The surface this nanobody covers is mostly helical: a greasy strip running along two helices of the target, edged with charged residues and closed at one end by a short loop. The target is the anti-adapter protein IraP from Enterobacterales, which helps bacteria under stress keep their sigma factor RpoS from being degraded. Every structure and every binding outcome described here is a computational estimate, and none has been measured.

Target sequence, IraP: MLKPSVEASTEEKQLYGIKKAVIGLIEFVTTSLEQLGVDKLNEIVDPSLDELEVIIIELDKEASNYDDLNLRQALLLSRILISDIRQKNPEICAEGSRMLRRAQIL
Starting nanobody sequence: QVQLQESGGGLVQAGGSLRLSCAASGSIFSAYVMGWYRQAPGKQREFVAISIEEYPYEAGSVKGRFTISRDNAKNTVYLQMNSLEPEDTAVYYCNVLQDRVLYWGQGTQVTVSA

Here is the predicted structure of the unmutated complex.
């Protein structure tokens, strides 16, 4: 992801900020999943799955103001990952790895 | 490595305010995610607030009373605590996600008296 120039428009700077936040969210969820496991993410730790979903919804609302397919897909996949963590889907680790790789191309 | 130092805790009467600070030192401070957590005696550590880049989120139990903010120039995250209640008494910890490692501070005591 390229940092916008000093001359970048307000819209370009806002889009860059949203992408950084989505990257941060993805790294937080995947790191927490790796270190704490799905049961602790579900029960007591940092932030709860409901709070993470609120964050994703707010970021998706901001992202809807822009025509950036990679950003919208990353947010969609983040919501799917949260749902699969709630359901304890056995593919969660593979999904987390794919999400981290997609964050790298934002 | 990253080291975190919380400050600003202390004793305050109910209804009062405190501002906690968490200063990061060590490697380049580039974390997108910083947070505040608390642990009361005999309880598990609980989430208080998180800053994902410039997007702050506070837990429902403290929403409207506590506000997280950050100053990247000072490598510092803050927790402004207003309308404090005795139930807010706890050790408050900050954390930072850096290079896929979660770093924790040593904590600062907040005590709210009736």
């Amino acid at each position: 992801m390229l940092k916008p120039s000093v001359e970048a428009s307000t819209e370009e700077k806002q889009l860059y900020g949203i992408k950084k936040a989505v990257i941060g969210l993805i790294e937080f969820v995947t790191t927490s999943l790796e270190q704490l496991g799905v049961d602790k993410l579900n029960e007591i730790v940092d932030p709860s799955l409901d709070e993470l979903e609120v964050i994703i919804i707010e970021l998706d609302k901001e992202a809807s103001n822009y025509d950036d397919l990679n950003l919208r897909q990353a947010l969609l996949l983040s919501r799917i990952l949260i749902s699969d963590i709630r359901q304890k889907n056995p593919e969660i680790c593979a999904e987390g790895s794919r999400m981290l790789r997609r964050a790298q191309i934002l | 490595q990253v080291q975190l130092q919380e400050s600003g805790g202390g004793l305050v009467q109910a209804g009062g305010s405190l501002r906690l600070s968490c200063a990061a030192s060590g490697s380049i401070f580039s974390a997108y995610v910083m947070g505040w957590y608390r642990q009361a005696p005999g309880k598990q550590r609980e989430f208080v607030a998180i800053s994902i880049e410039e997007y702050p989120y506070e837990a429902g139990s403290v929403k409207g009373r506590f506000t997280i903010s950050r100053d990247n120039a000072k490598n510092t995250v803050y927790l402004q605590m207003n309308s404090l209640e005795p139930e807010d008494t706890a050790v408050y910890y900050c954390n930072v996600l850096q290079d896929r490692v979660l770093y924790w501070g040593q904590g600062t005591q907040v005590t709210v008296s009736a």

Residues are counted sequentially along each chain, not by an antibody numbering scheme. On the target, Phe28 sits in the middle of the strip, with Ala21, Gly24, Ile55 and Leu59 nearby, while Lys20, Glu27, Glu34 and Glu62 supply charge. The nanobody brings all three CDR loops and two framework residues, Tyr37 and Phe47, which reach the loop at Asp46 and Pro47. Each round tests one or two mutations against the parent, the running best design.

The first round makes the mutation leucine 97 to methionine in CDR3. In the parent, Leu97 rests against the target's Glu27, Phe28 and Thr31. Predicted affinity stays about level, so the parent is kept. Met97 still touches Glu27 and Phe28 but loses Thr31. Both side chains are nonpolar and similar in size, which probably explains the small effect.

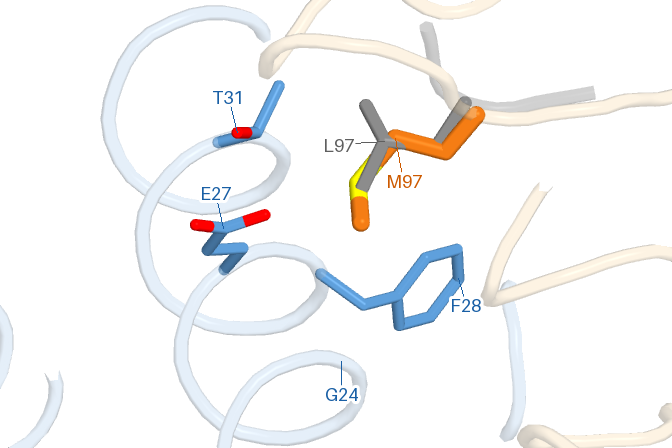
Close-up of leucine 97 to methionine, old side chain gray, new one orange, and target residues Gly24, Glu27, Phe28 and Thr31 blue. These views use one predicted model apiece and draw its polar contacts as dashes; the text goes by what most predictions agree on, which may be fewer bonds.

Next comes leucine 102 to glycine, also in CDR3. Leu102 presses against the target's Phe28. The mutant is predicted to bind far more weakly, and the parent stays. The model can no longer place the nanobody with confidence. Glycine has no side chain to offer Phe28, a likely reason for the loss.

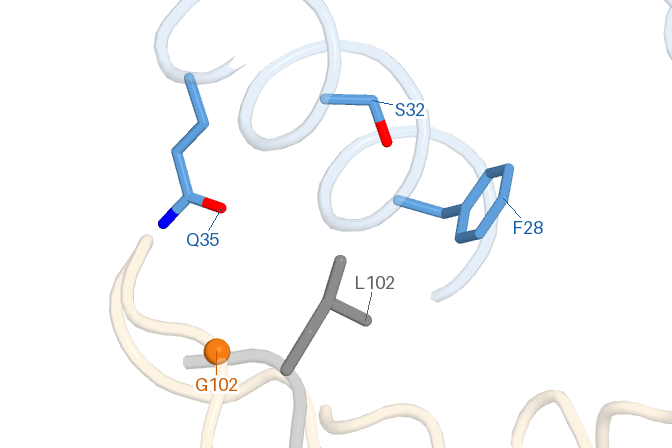
Close-up of leucine 102 to glycine, with target residues Phe28, Ser32 and Gln35.

This round pairs tyrosine 57 to phenylalanine, in CDR2, with leucine 97 to methionine. Tyr57 lies against the target's Ile55 and Glu58; Leu97 has the contacts already described. Computed binding goes up, and both mutations are carried forward. Phe57 keeps its two neighbors and adds Leu59, while Met97 again gives up Thr31, and the nanobody's Arg100 now also packs against Glu27. Since the methionine alone changed little, the phenylalanine may matter more, perhaps because it is less polar, but it is never tested by itself.

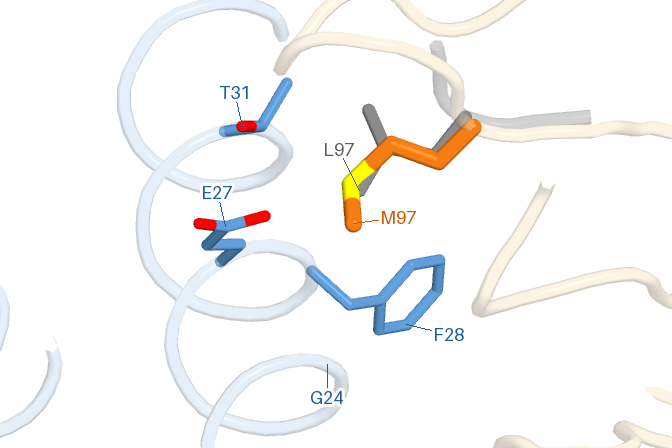
Close-up of leucine 97 to methionine, with target residues Gly24, Glu27, Phe28 and Thr31.

Now methionine 97 goes back to leucine, together with arginine 100 to glycine in CDR3. Met97 touches Glu27 and Phe28. Arg100 packs on Glu27 and Leu100 of the target, hydrogen-bonds to Thr30 and forms a salt bridge with Glu34. The pair is less likely to bind, by the model, and the parent holds. Leu97 regains Thr31, but Gly100 only grazes that residue, and the nanobody's Leu102 loses its own contact there. The missing positive charge is a plausible cause, though two changes came together.

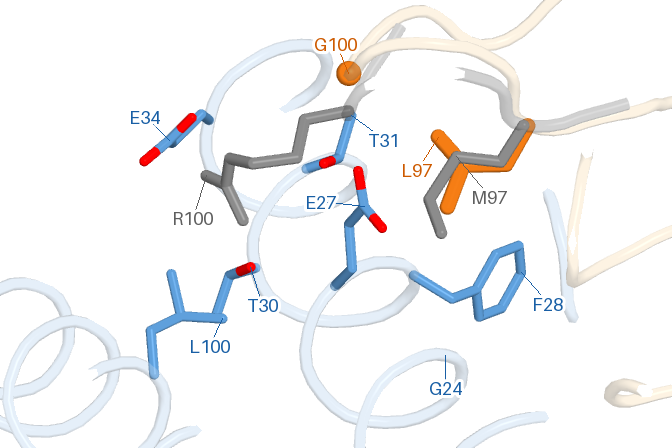
Close-up of methionine 97 to leucine and arginine 100 to glycine, with target residues Gly24, Glu27, Phe28, Thr30, Thr31, Glu34 and Leu100.

Two loops change in the next round: tyrosine 55 to valine in CDR2 and leucine 102 to aspartate in CDR3. Tyr55 packs among the target's Ile18, Ala21 and Leu59, and Leu102 against Phe28, Thr31 and Gln35. Predicted affinity decreases sharply; neither mutation is kept. No reliable placement remains to read contacts from. Valine is smaller and not aromatic, and aspartate puts charge beside Phe28. Either could hurt, and this round cannot separate them.

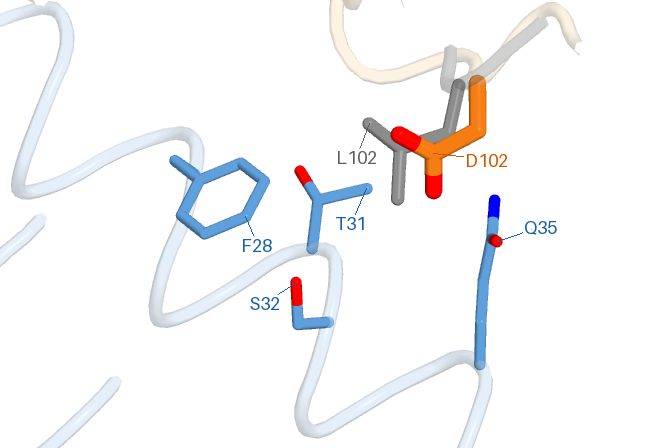
Close-up of leucine 102 to aspartate, the variant laid onto the earlier design's pose, with target residues Phe28, Thr31, Ser32 and Gln35.

Glutamate 54 to aspartate is a small mutation in CDR2, at a residue with no steady contact to the target. The mutant is predicted to bind more tightly and becomes the parent, now carrying Asp54, Phe57 and Met97. Asp54 makes no steady contact either. Elsewhere, Tyr37 packs on the target's Asp46 and Phe47 on Pro47, while a hydrogen bond from the backbone of Gly60 to Glu51 disappears. The charge is unchanged and the side chain merely shorter, so the contacts do not really explain the gain.

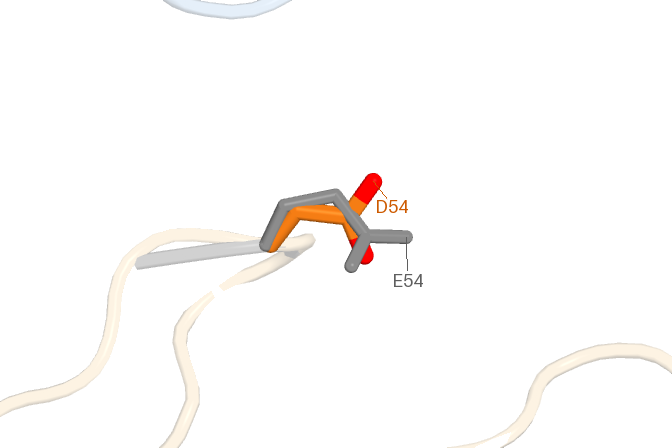
Close-up of glutamate 54 to aspartate, with no target residue close enough to be drawn.

The next pair is tyrosine 55 to tryptophan and arginine 100 to glutamate. Tyr55 touches Ile18, Ala21, Leu59 and Glu62 of the target. Arg100 packs on Glu27, Thr31 and Leu100, hydrogen-bonds to Thr30 and Thr31, and pairs with Glu34. Computed binding goes down steeply, and the parent is unchanged. The complex loses its confident pose. Glutamate at 100 would set negative charge near the target's Glu27 and Glu34, a likely penalty; the share owed to tryptophan stays unknown.

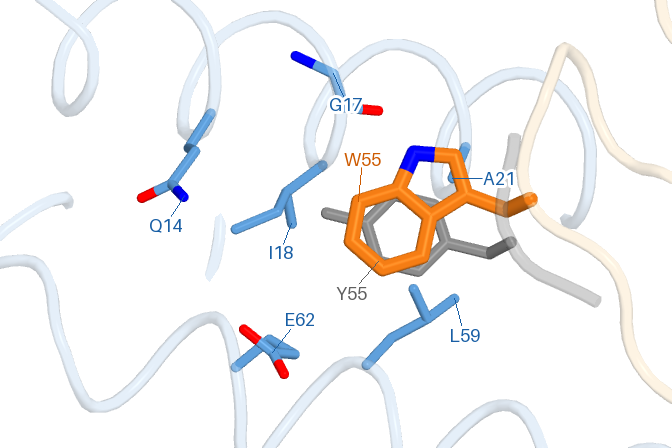
Close-up of tyrosine 55 to tryptophan, with target residues Gln14, Gly17, Ile18, Ala21, Leu59 and Glu62.

Glutamate 53 to glutamine and phenylalanine 57 to leucine both fall in CDR2. Glu53 packs on Lys20 and Ala21 and forms a salt bridge with Lys20; Phe57 packs on Ile55, Glu58 and Leu59. By the model, this double mutant is much less likely to bind, and it is dropped. Gln53 keeps the packing but, being uncharged, loses the salt bridge. The whole pose shifts: Leu57 lands on Ser48, Glu51 and Leu52, and the framework contacts to Asp46, Pro47 and Glu51 vanish. New contacts from Tyr55, Lys63 and Arg100 do not make up for this. Which mutation does the harm is unresolved.

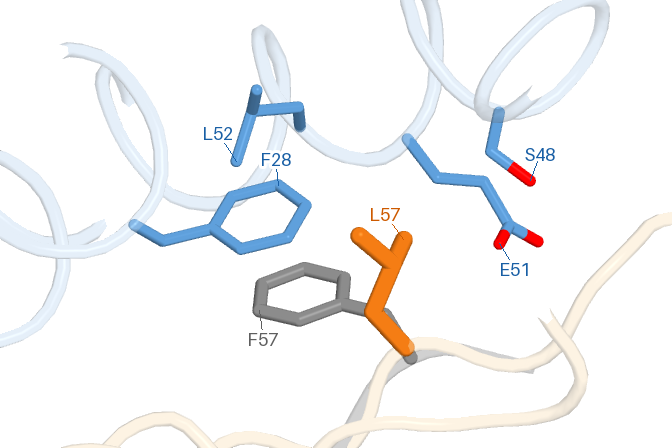
Close-up of phenylalanine 57 to leucine, the old nanobody laid onto the new pose, with target residues Phe28, Ser48, Glu51 and Leu52.

Alanine 59 to glycine sits at the edge of CDR2, where Ala59 only skims the target's Glu51. Predicted affinity decreases, and the alanine stays. Gly59 skims Glu51 just as before, but Tyr32 loses Ile23 and Arg100 loses its hydrogen bond to Thr31. Glycine makes a backbone more flexible, which may loosen the loop, although the local contact does not show it.

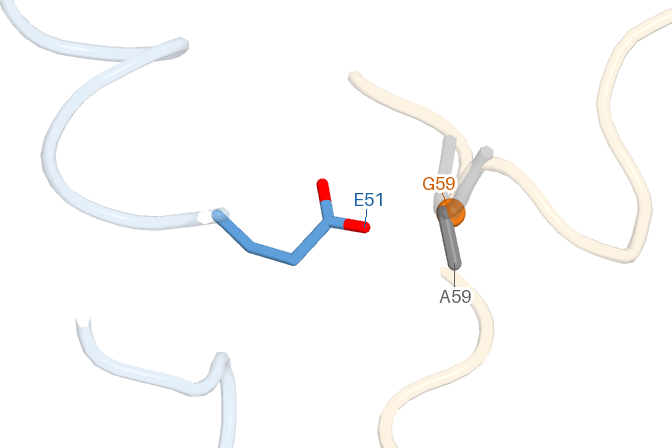
Close-up of alanine 59 to glycine, with target residue Glu51.

In CDR1, valine 33 to leucine enlarges a side chain that packs on Gly24 and Phe28. The mutant is predicted to bind far more weakly, so Val33 remains. Leu33 keeps Phe28 but loses Gly24, and the nanobody's Ile50 loses Phe28 as well. The extra bulk probably does not fit here.

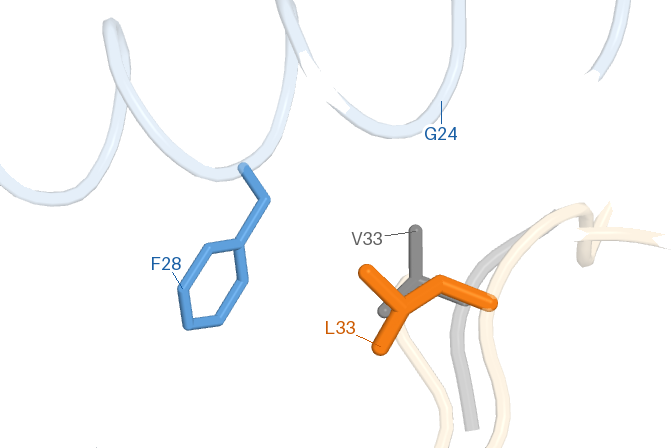
Close-up of valine 33 to leucine, with target residues Gly24 and Phe28.

Tyrosine 55 to arginine is tested alone. The tyrosine still lies against Ile18, Ala21, Leu59 and Glu62. Computed binding drops heavily, and the parent stands. The nanobody can no longer be placed confidently. Arginine is long and could in principle pair with Glu62, but it is charged and not aromatic, likely a poor swap beside Ile18 and Leu59.

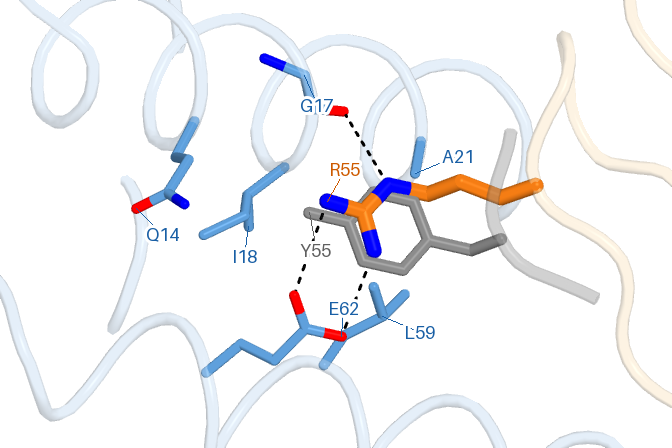
Close-up of tyrosine 55 to arginine, with target residues Gln14, Gly17, Ile18, Ala21, Leu59 and Glu62.

Leucine 102 to asparagine returns to the CDR3 residue that packs on Phe28. Predicted affinity falls by a large margin, and Leu102 is retained. Again no trustworthy pose emerges. Asparagine is polar, so it probably suits the greasy face of Phe28 badly.

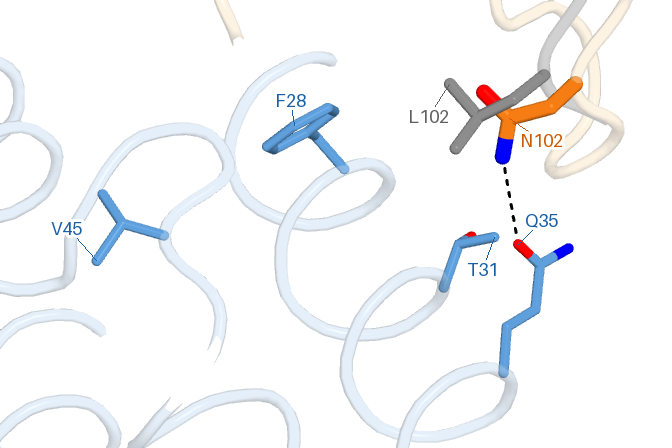
Close-up of leucine 102 to asparagine, with target residues Phe28, Thr31, Gln35 and Val45.

Asparagine 95 to tyrosine changes a CDR3 residue with no steady contact to the target. By the model, binding is about as likely as before, and the parent is kept. Tyr95 does pack on Phe28. Around it, Tyr32 trades Lys20 for Glu27, Arg45 forms a salt bridge with Asp46, and Ile50 reaches Pro47. Why these additions bring no predicted gain is not clear from the contacts.

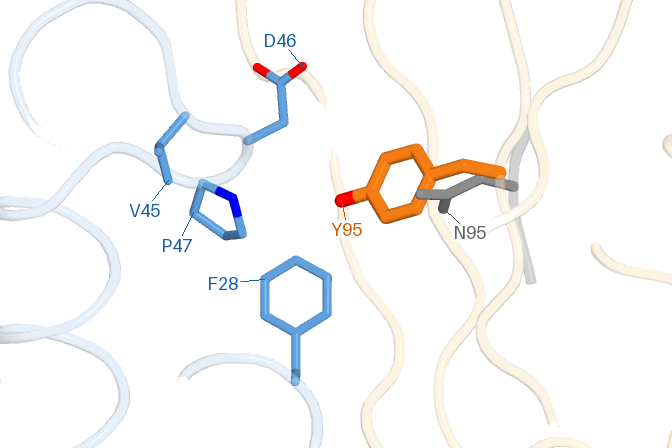
Close-up of asparagine 95 to tyrosine, with target residues Phe28, Val45, Asp46 and Pro47.

Leucine 102 to proline keeps a nonpolar residue against Phe28 but changes its shape. The mutant is predicted to bind much more weakly and goes no further. Confidence in the pose is lost once more. Proline is smaller and stiffens the backbone, so being nonpolar is apparently not enough.

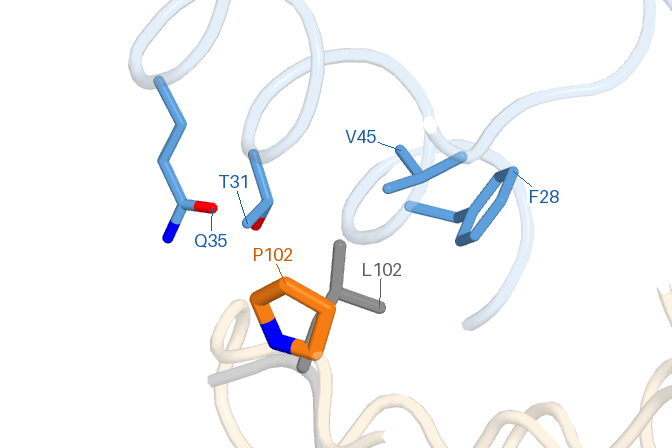
Close-up of leucine 102 to proline, the variant laid onto the earlier design's pose, with target residues Phe28, Thr31, Gln35 and Val45.

Tyrosine 32 to lysine replaces an aromatic residue of CDR1 that packs on the target's Lys20, Ile23 and Gly24. Predicted affinity increases, and Lys32 joins Asp54, Phe57 and Met97 in the parent. The new side chain leaves those three neighbors and forms a salt bridge with Glu27. Tyr55 also gains Gly17, and Leu102 gains Ser32. Opposite charges facing each other are the likely reason.

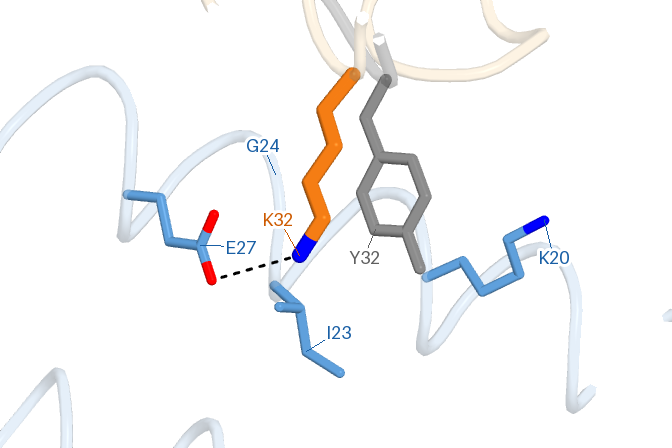
Close-up of tyrosine 32 to lysine, with target residues Lys20, Ile23, Gly24 and Glu27.

Arginine 100 to glycine now appears by itself. Arg100 packs on Glu27 and Leu100, hydrogen-bonds to Thr30 and Thr31, and holds its salt bridge with Glu34. Computed binding goes down, and the arginine stays. Gly100 only brushes Thr31 and Gln35; Met97 picks up Thr31, but Tyr55 loses Glu62. Losing the charged side chain probably accounts for the drop.

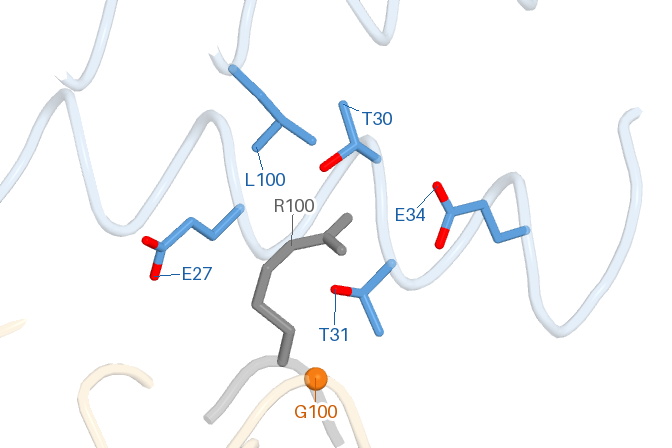
Close-up of arginine 100 to glycine, with target residues Glu27, Thr30, Thr31, Glu34 and Leu100.

Methionine 97 to leucine is likewise tested alone, starting from contacts with Glu27 and Phe28. The mutant is predicted to bind more weakly, and Met97 is kept. Leu97 actually adds Thr31, so the contacts do not explain the result. The same swap made little difference in the starting design, which suggests that its effect depends on the surrounding residues.

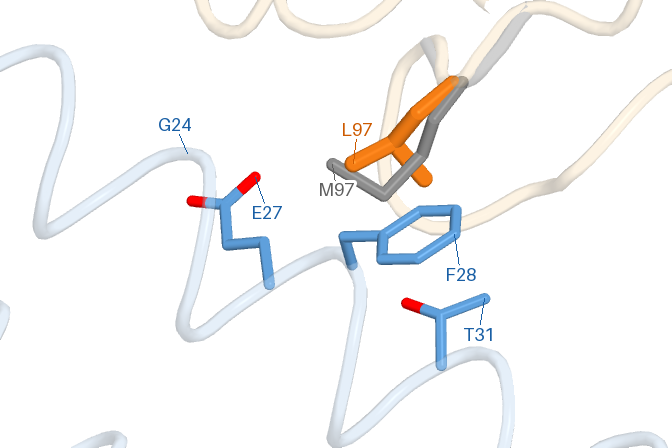
Close-up of methionine 97 to leucine, with target residues Gly24, Glu27, Phe28 and Thr31.

Valine 33 to tyrosine, in CDR1, comes with valine 101 to leucine, in CDR3. Val33 packs on Phe28, while Val101 comes only lightly near Thr31 and Gln35. By the model, the pair is far less likely to bind, and the parent remains. No dependable pose is left. Tyrosine is much bulkier than valine, a plausible problem at 33, but the part played by Leu101 cannot be isolated.

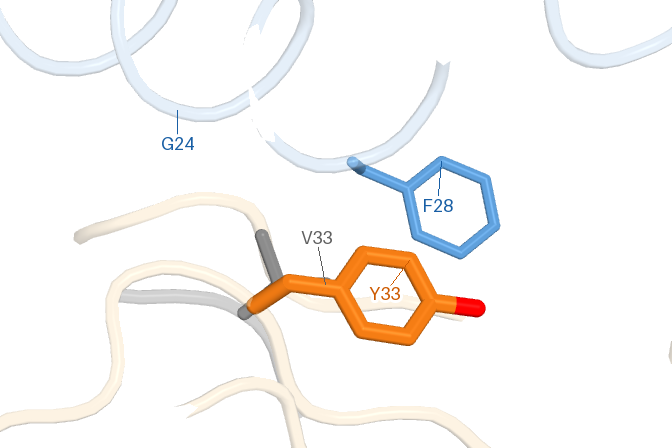
Close-up of valine 33 to tyrosine, with target residues Gly24 and Phe28.

The overall best design is therefore the parent with Lys32, Asp54, Phe57 and Met97. It is predicted to bind far more tightly than the starting nanobody, though its modelled interface earns only moderate confidence.

Final nanobody sequence: QVQLQESGGGLVQAGGSLRLSCAASGSIFSAKVMGWYRQAPGKQREFVAISIEDYPFEAGSVKGRFTISRDNAKNTVYLQMNSLEPEDTAVYYCNVMQDRVLYWGQGTQVTVSA

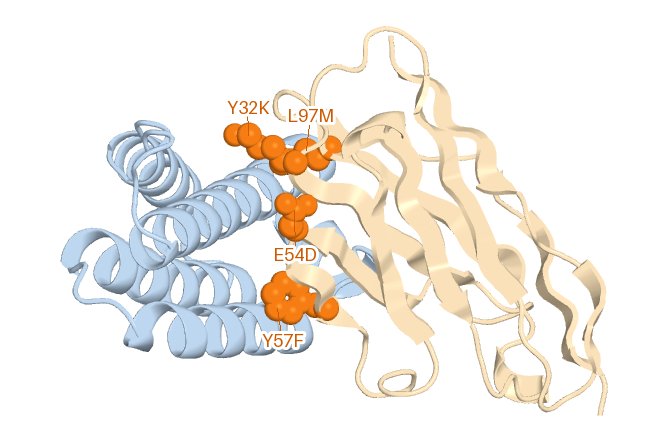
The whole final complex, target pale blue and nanobody pale orange, with the side chains that differ from the start as orange spheres.

What does this target want from a binder? The predictions favor a snug, nonpolar center around Phe28. Position 102 wants leucine: glycine, asparagine and proline each fail alone, and aspartate fails in a pair. Position 33 wants a small side chain such as valine, since leucine is already too much. Position 55 favors tyrosine against Ile18, Ala21 and Leu59; arginine fails alone, while valine and tryptophan fail only in pairs, so their verdicts are less certain. Phenylalanine looks good at 57, and methionine at 97 in the final setting, with the doubts noted above.

Around that center, charge should be matched. Lysine at 32 faces Glu27, and arginine at 100 faces Glu34; removing the arginine lowers predicted affinity, and a glutamate there is best avoided. Glutamate at 53 pairs with Lys20 and seems worth keeping, though its loss was tested only alongside another mutation. Finally, residues with little or no contact can still count: aspartate at 54 helps and glycine at 59 hurts, by the model, for reasons the contacts leave open.